# Mutations at the interface of a minibinder for UPF0201 protein E6K85_03430

A helical glutamine, flanked by alanines and a threonine, marks the site studied here on UPF0201 protein E6K85_03430 from Nitrososphaerota. All structures and effects on binding come from computation, not experiment.

Target sequence: MRHSKGVAQGGQGQLKKPAISSPIELKVEAPVNPSEDPQKVIDAIANIVERCSPEFRYGSRVVGRAAGSEPLWVLYEQVRSRSAMGVLRRTLLDNRAGDSTWFLLNKQAATAGIAAVIDEEQESPLGPIRVTISCEELDSLIDWLVPEA

Starting 67-residue minibinder: NKENRFLTMGSFFRILHDYFKGDDDLDAEAIKYLMETKGFYRAADFEKVTEKELREKIKEFLKEKSQ

This is the structural model for those sequences.
Amino acid sequence: MRHSKGVAQGGQGQLKKPAISSPIELKVEAPVNPSEDPQKVIDAIANIVERCSPEFRYGSRVVGRAAGSEPLWVLYEQVRSRSAMGVLRRTLLDNRAGDSTWFLLNKQAATAGIAAVIDEEQESPLGPIRVTISCEELDSLIDWLVPEA
Amino acid sequence: NKENRFLTMGSFFRILHDYFKGDDDLDAEAIKYLMETKGFYRAADFEKVTEKELREKIKEFLKEKSQ
């Protein structure tokens, strides 16, 4: 049999989106210490939370905002591959206030492209990345991101 | 005998930052090597390892990189 053409499959994993109709809003922020390059903090955030357009603001921090579920896909993938869904689920439920919740990431790990969820700020010596999620259907969003086993 | 102290996640990252002294690219490469290949991710992973052992692993990373 002759090979006429290689088969290029849509080889991406299945893209799963939450079954919710409410808008999803994300806010991301991290401190920039005087000794740090703000662009490195921008890049660290962008590695983990896609499409949030992080910008150095106020001479001291990076802030970004995003909408939808796509910015969460790096986190979605990494908590599964690293068996960290349970840790993140407990954190999101513990921090819930109305339609919002938040969690923290290690900033140095983010520079390396690693989403390392932390419980306490001192687990990130250069200061944490804070991610805030707001959605009217927050319980359904959490169940999509980090379902119970 | 500081060097026999077990790591926390905080001390892991502080030691790496201090070791590379502002070479952020090399710090990130070392972090990626250690977290992905040596299994450092959750708090319990760090507590099994001493600061001395971390420094040995950093030297191992540097040897591999210099090849």
């Amino acid at each position: 049999m002759r090979h006429s053409k290689g088969v290029a499959q849509g080889g991406q994993g299945q893209l799963k989106k939450p079954a919710i109709s409410s808008p999803i809003e994300l806010k991301v922020e991290a401190p920039v210490n005087p000794s740090e390059d703000p662009q490195k903090v921008i890049d660290a955030i962008a590695n983990i939370v896609e499409r949030c357009s992080p910008e150095f603001r106020y001479g001291s921090r990076v802030v970004g905002r995003a909408a939808g579920s796509e910015p969460l896909w790096v986190l979605y993938e990494q908590v599964r591959s690293r068996s960290a869904m349970g840790v993140l689920r407990r954190t999101l439920l513990d921090n819930r206030a109305g339609d919002s919740t938040w969690f923290l990431l290690n900033k140095q790990a983010a520079t390396a492209g690693i989403a390392a969820v932390i419980d306490e700020e001192q687990e990130s010596p250069l200061g944490p990345i804070r991610v805030t999620i707001s959605c009217e259907e927050l319980d359904s969003l959490i169940d999509w991101l980090v379902p119970e086993a | 005998n500081k060097e026999n102290r077990f790591l926390t996640m905080g001390s892991f990252f502080r030691i790496l930052h201090d070791y590379f002294k502002g070479d952020d690219d090399l710090d990130a490469e070392a972090i990626k090597y250690l977290m992905e290949t040596k299994g450092f991710y959750r708090a319990a992973d760090f507590e099994k390892v001493t600061e001395k052992e971390l420094r040995e692993k950093i030297k191992e990373f540097l040897k591999e990189k210099s090849q």

That glutamine is target Q108. In the starting model, binder F13 in helix 1 lies against it and target N106, A109 and P125. Binder helix 2 runs past target K40, T111, A112 and I114, and the following loop approaches target R82. Each variant is built on the current lead, initially the starting design, and compared with it.

## 1. K32→I + E36→A + Y41→F + R42→Q

This variant is predicted to be strongly deleterious, and it has no reliable binding pose. Binder E36 in helix 2 loses the charge that pairs with target R82. In the loop, phenylalanine lacks the hydroxyl of Y41, which hydrogen-bonds to the target A115 backbone. Either loss could matter, while binder K32 and R42 only graze the target.

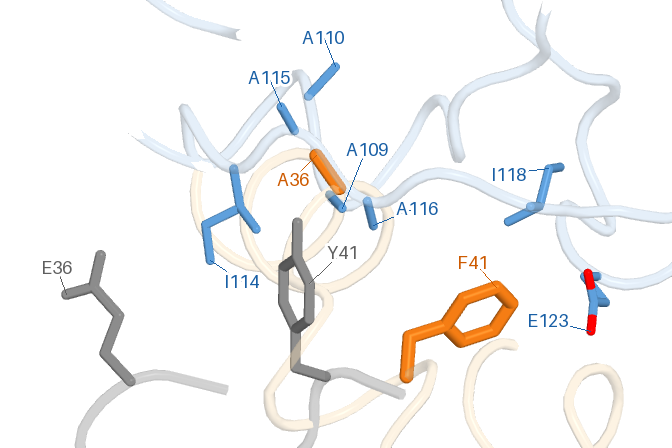
Y41→F and E36→A overlaid on the earlier pose near target I114, A115 and A116, with old side chains gray, new ones orange and target residues blue. The close-ups each come from a single predicted structure, whose polar contacts are dashed; a bond that most other predictions lack is treated as absent in the text.

## 2. F13→A + R42→Q

Predicted affinity is far lower, and the binder cannot be placed with confidence. Alanine removes the ring that covers target N106, Q108, A109 and P125. Because binder R42 makes so little contact, lost packing at position 13 is the likelier cause.

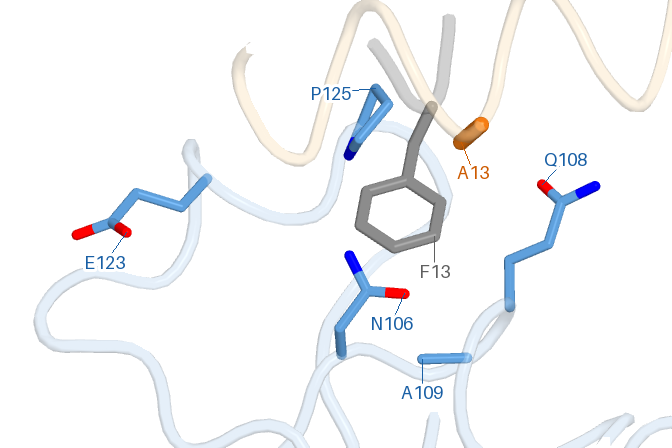
F13→A beside target N106, Q108, A109 and P125.

## 3. Y41→K + R42→P

The pair is expected to reduce affinity. Binder Y41 packs against target R82 and I114 through A116, whereas neither new loop residue holds a contact. Lysine is probably a poor match for a mostly nonpolar patch bordered by arginine, and proline may also constrain the loop.

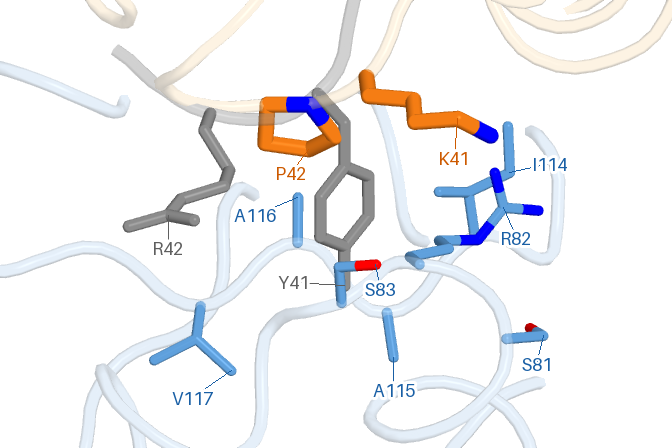
Y41→K and R42→P near target R82, S83, I114 and A115.

## 4. G10→I + F13→Y + A28→M + E36→Y

This combination is far inferior by the score and yields no dependable pose. It enlarges binder G10, which skims target Q122, E123 and P125, and binder A28, which sits against target T111 and A112. Crowding is plausible, but the added hydroxyl at position 13 and the loss of binder E36's salt bridge are also candidates.

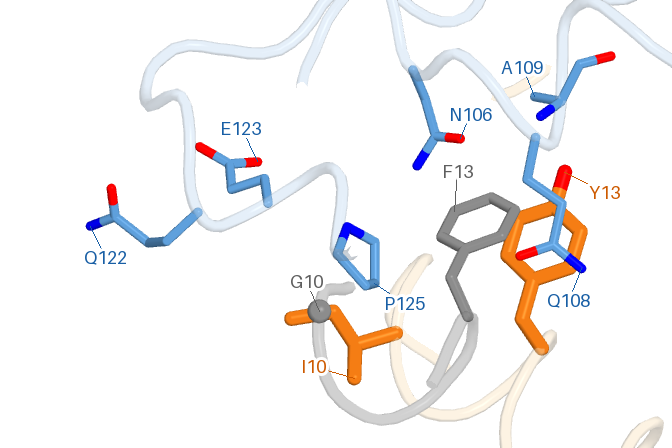
F13→Y and G10→I near target Q108, A109, E123 and P125.

## 5. M9→K + H17→I + D25→S + M35→Q

A large drop in affinity is predicted, with the binding mode unresolved. Binder M9 and H17 in helix 1 rest on target E123 and L126, respectively. In helix 2, serine cannot keep D25's salt bridge to target K40, and glutamine puts a polar amide where M35 meets target A109 and I114. The four effects cannot be separated.

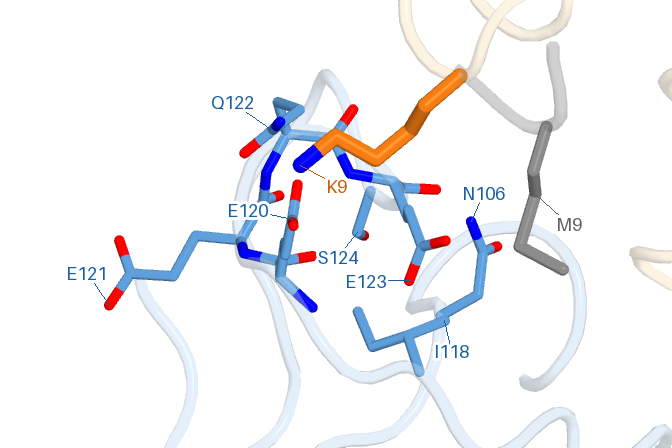
M9→K overlaid on the earlier pose near target N106, I118 and E123.

## 6. G10→R + I31→L

These mutations are expected to reduce affinity sharply, and no convincing complex emerges. Arginine adds bulk where binder G10 approaches the target. Leucine preserves the hydrophobicity of binder I31 but changes its shape against target Q108 and A112. Either may spoil a close fit.

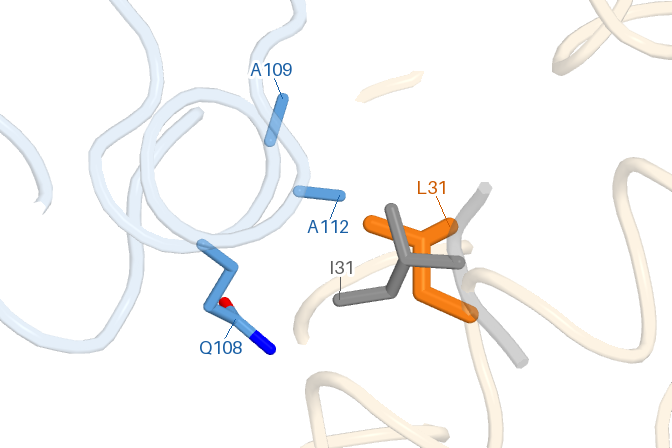
I31→L beside target Q108, A109 and A112.

## 7. R42→G + A44→E

Predicted affinity is higher, and this variant becomes the current lead. Direct contacts do not explain the gain: binder G42 only brushes target R82, and E44 in helix 3 has no persistent partner. Glycine may let the loop settle differently, and the pair's more negative charge may suit the vicinity of R82.

Elsewhere, binder F13 gains target A116, H17 gains target P125, and M35 forms a backbone hydrogen bond with target R82. Binder E36 loses its salt bridge, while binder M9 and R14 lose their packing on target E123 and P125.

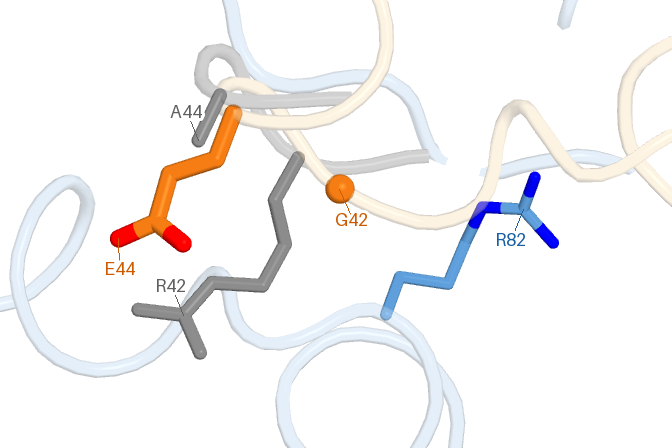
R42→G and A44→E near target R82, with the old binder overlaid on the new pose.

## 8. K21→G + D27→H

The variant is predicted to be highly deleterious, and its pose is uncertain. Histidine replaces binder D27, a helix 2 hydrogen-bond partner of target Q108. Binder K21 has no lasting target contact, so any effect of glycine is probably indirect, perhaps through a looser loop between helices 1 and 2.

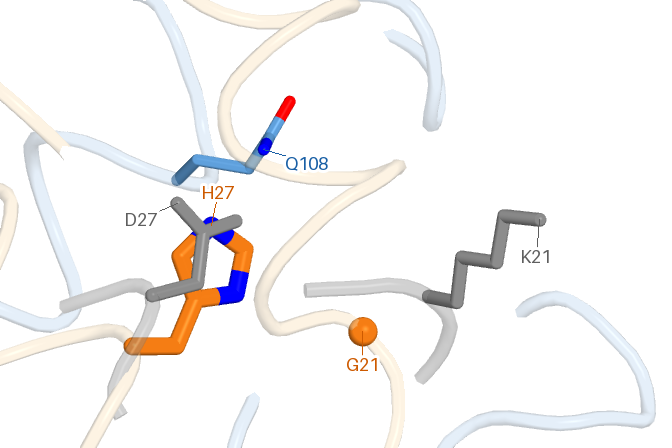
D27→H and K21→G, with target Q108.

## 9. L16→H + D25→Q + M35→Q + F40→Q

Predicted affinity falls steeply, leaving no trustworthy pose. Binder D25 loses the charge that complements target K40, and three hydrophobic binder residues turn polar. L16 lightly touches target Q108, M35 packs on target R82 and I114, and F40 has a backbone hydrogen bond with R82. Both the interface and the binder's own packing may suffer.

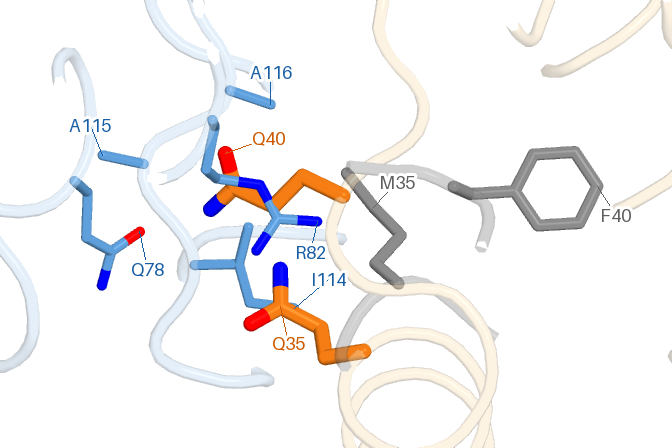
M35→Q and F40→Q overlaid on the earlier pose near target R82 and I114.

## 10. D24→L + D27→H

By the score, this pair is far inferior. Yet binder L24 packs against target E36, K40, V41 and T111, where the lead's aspartate holds no contact, and H27 keeps the hydrogen bond to target Q108 while adding packing. Binder A28 trades packing on target A112 for a backbone hydrogen bond with T111, and M35 loses its bond to target R82. These contacts do not account for so large a decline.

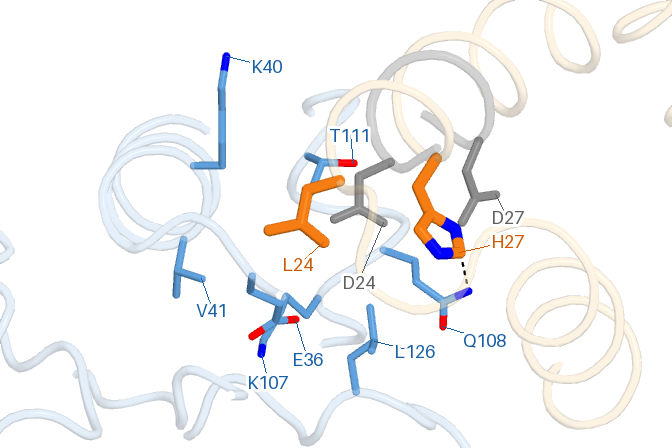
D24→L and D27→H near target K40, V41, Q108 and T111.

## 11. F13→M + L16→A + D27→G + A28→V

This set is expected to reduce affinity greatly and gives no credible pose. It removes binder F13's ring, shortens L16 and deletes the D27 side chain, all next to target Q108. Valine also adds branching against target T111 and A112. The fit around the target helix probably deteriorates at several points.

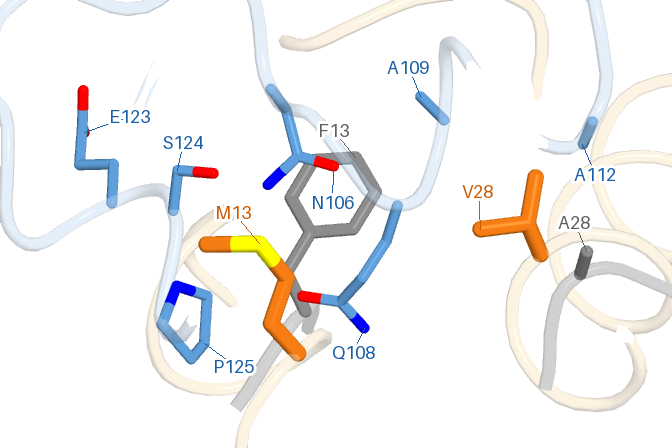
F13→M and A28→V overlaid on the earlier pose near target Q108, A109, A112 and P125.

## 12. F13→L + A28→E + E36→M + Y41→R

Predicted affinity is much lower, with no well-defined complex. Leucine lacks the flat face of binder F13, and glutamate brings charge and bulk to A28's position against target T111 and A112. In the current lead, binder E36 packs on target I114 and Y41 has a backbone hydrogen bond with target R82, which a new arginine might repel. No single cause is isolated.

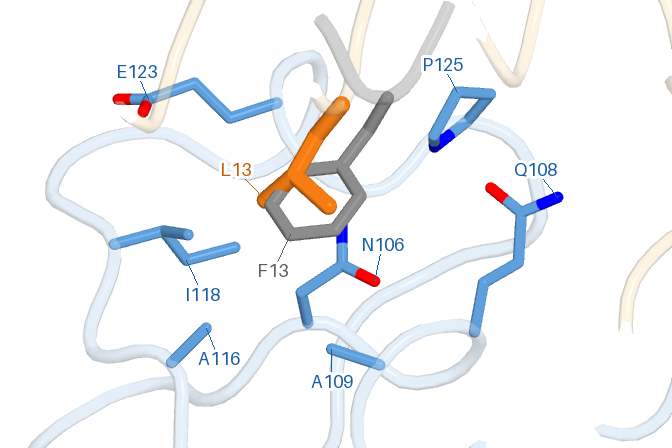
F13→L beside target N106, Q108, A109 and P125.

## 13. H17→K + D24→L

The pair is predicted to be about neutral, so the current lead stays. Binder K17 preserves histidine's packing on target P125 and L126, and L24 reaches target K40, V41, K107, Q108 and T111. Losses may offset this new packing: binder F13 leaves target A116, I31 leaves target Q108, and M35 gives up its bond to target R82.

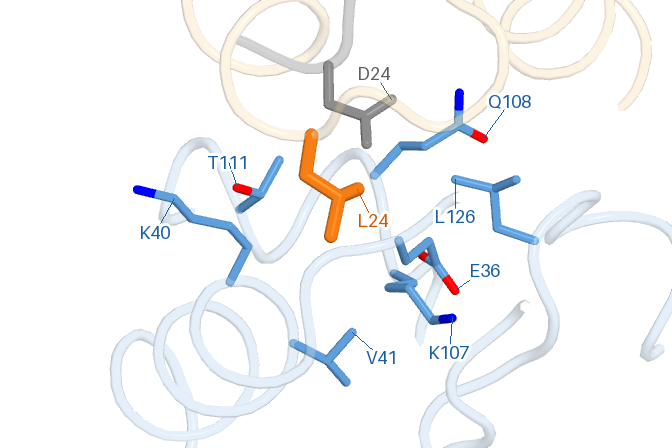
D24→L near target K40, V41, K107, Q108 and T111.

## 14. H17→N + G42→R

This variant is inferior by the score. Binder N17 hydrogen-bonds to target Q108 but no longer packs on P125 and L126, while the restored R42 merely grazes target S83. Binder M9 gains packing, but F13 loses its backbone hydrogen bond with Q108 and D25 its salt bridge to target K40. The shorter residue at 17, the loss of glycine at 42, or both may be responsible.

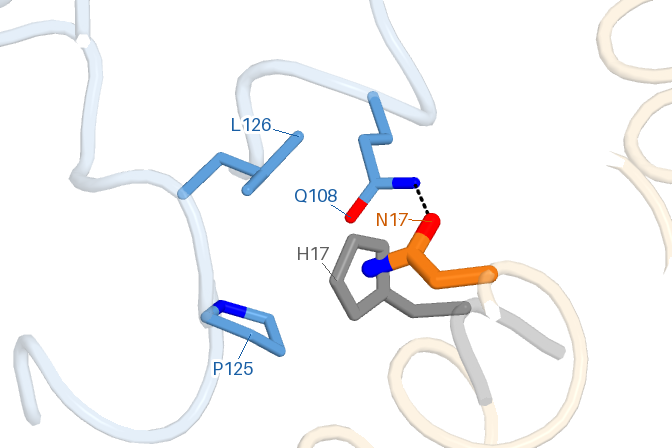
H17→N near target Q108, P125 and L126.

## 15. F13→S + D27→F + M35→Q + F40→L

The predicted effect is severely deleterious, and the pose is again unreliable. Serine cannot supply binder F13's broad packing, and phenylalanine at 27 has no polar group for target Q108. Glutamine at 35 faces hydrophobic target I114, and leucine at 40 alters the loop beside target R82. Several of these changes may contribute.

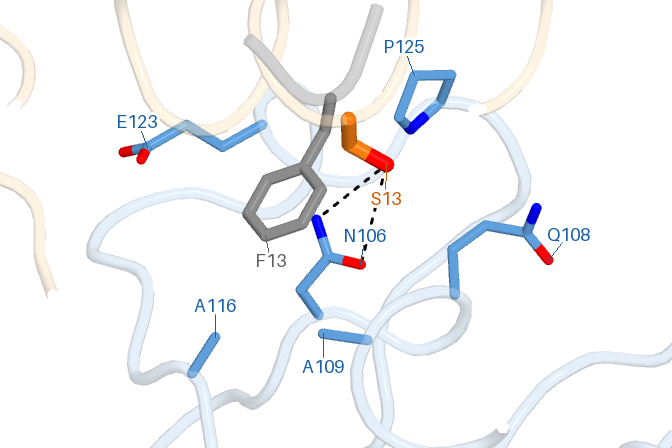
F13→S beside target N106, Q108, A109 and P125.

## 16. S11→A + H17→K + D24→L + D27→H

Together these mutations are expected to enhance affinity, and the variant becomes the current lead. Binder K17 packs on target P125 and L126 and now hydrogen-bonds to the P125 backbone. Binder L24 covers target E36, K40, V41 and T111, while H27 bonds to target Q108 and packs on both Q108 and L126. Position 11 contacts the target neither before nor after, although alanine may stabilize helix 1.

The benefit appears to depend on the combination, since L24 is predicted to be strongly deleterious with H27 alone and neutral with K17 alone. K17 and H27 may jointly secure target L126, but the contribution of A11 is never isolated.

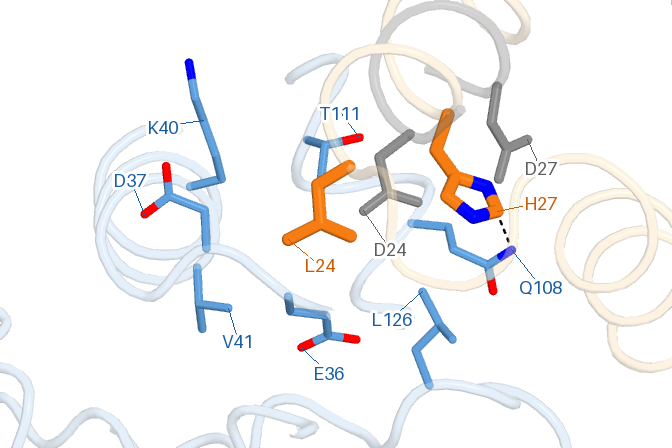
D24→L and D27→H near target K40, V41, Q108, T111 and L126.

## Final design

Variant 16 is the best overall, with a confidently modelled interface and far higher predicted affinity than the start. It carries S11→A + H17→K + D24→L + D27→H + R42→G + A44→E.

Final sequence: NKENRFLTMGAFFRILKDYFKGDLDLHAEAIKYLMETKGFYGAEDFEKVTEKELREKIKEFLKEKSQ

In this model, binder helix 3 also engages the target. Binder A43 packs on target A116, F46 packs on target A109 and I114, and E44 hydrogen-bonds to target S81 and the A84 backbone.

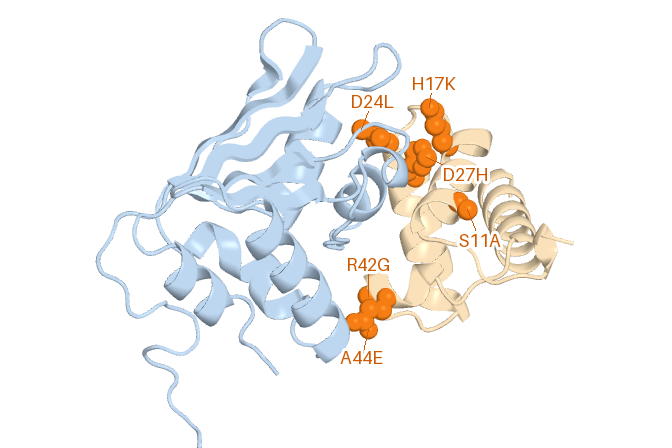
The final complex, with the target pale blue, the binder pale orange and side chains that differ from the start as orange spheres.

## What the target wants from a binder

The predictions favor enclosing target Q108 and its neighbors with phenylalanine at binder position 13, a small residue at 28, and hydrophobic I31 and M35 against target A112 and I114. Binder position 27 appears to need a hydrogen-bonding side chain for Q108, and 17 one long enough to cover target P125 and L126. Near target K40, an acid at 25 and leucine at 24 are favored, the leucine only in company with A11, K17 and H27. Glycine at 42 and glutamate at 44 are favored as a pair.

The predictions argue against replacing binder F13, enlarging G10 or A28, making M35 polar, neutralizing D25 or placing a positive charge at 41. Each of these was tested only alongside other mutations, so the individual penalties remain inferences.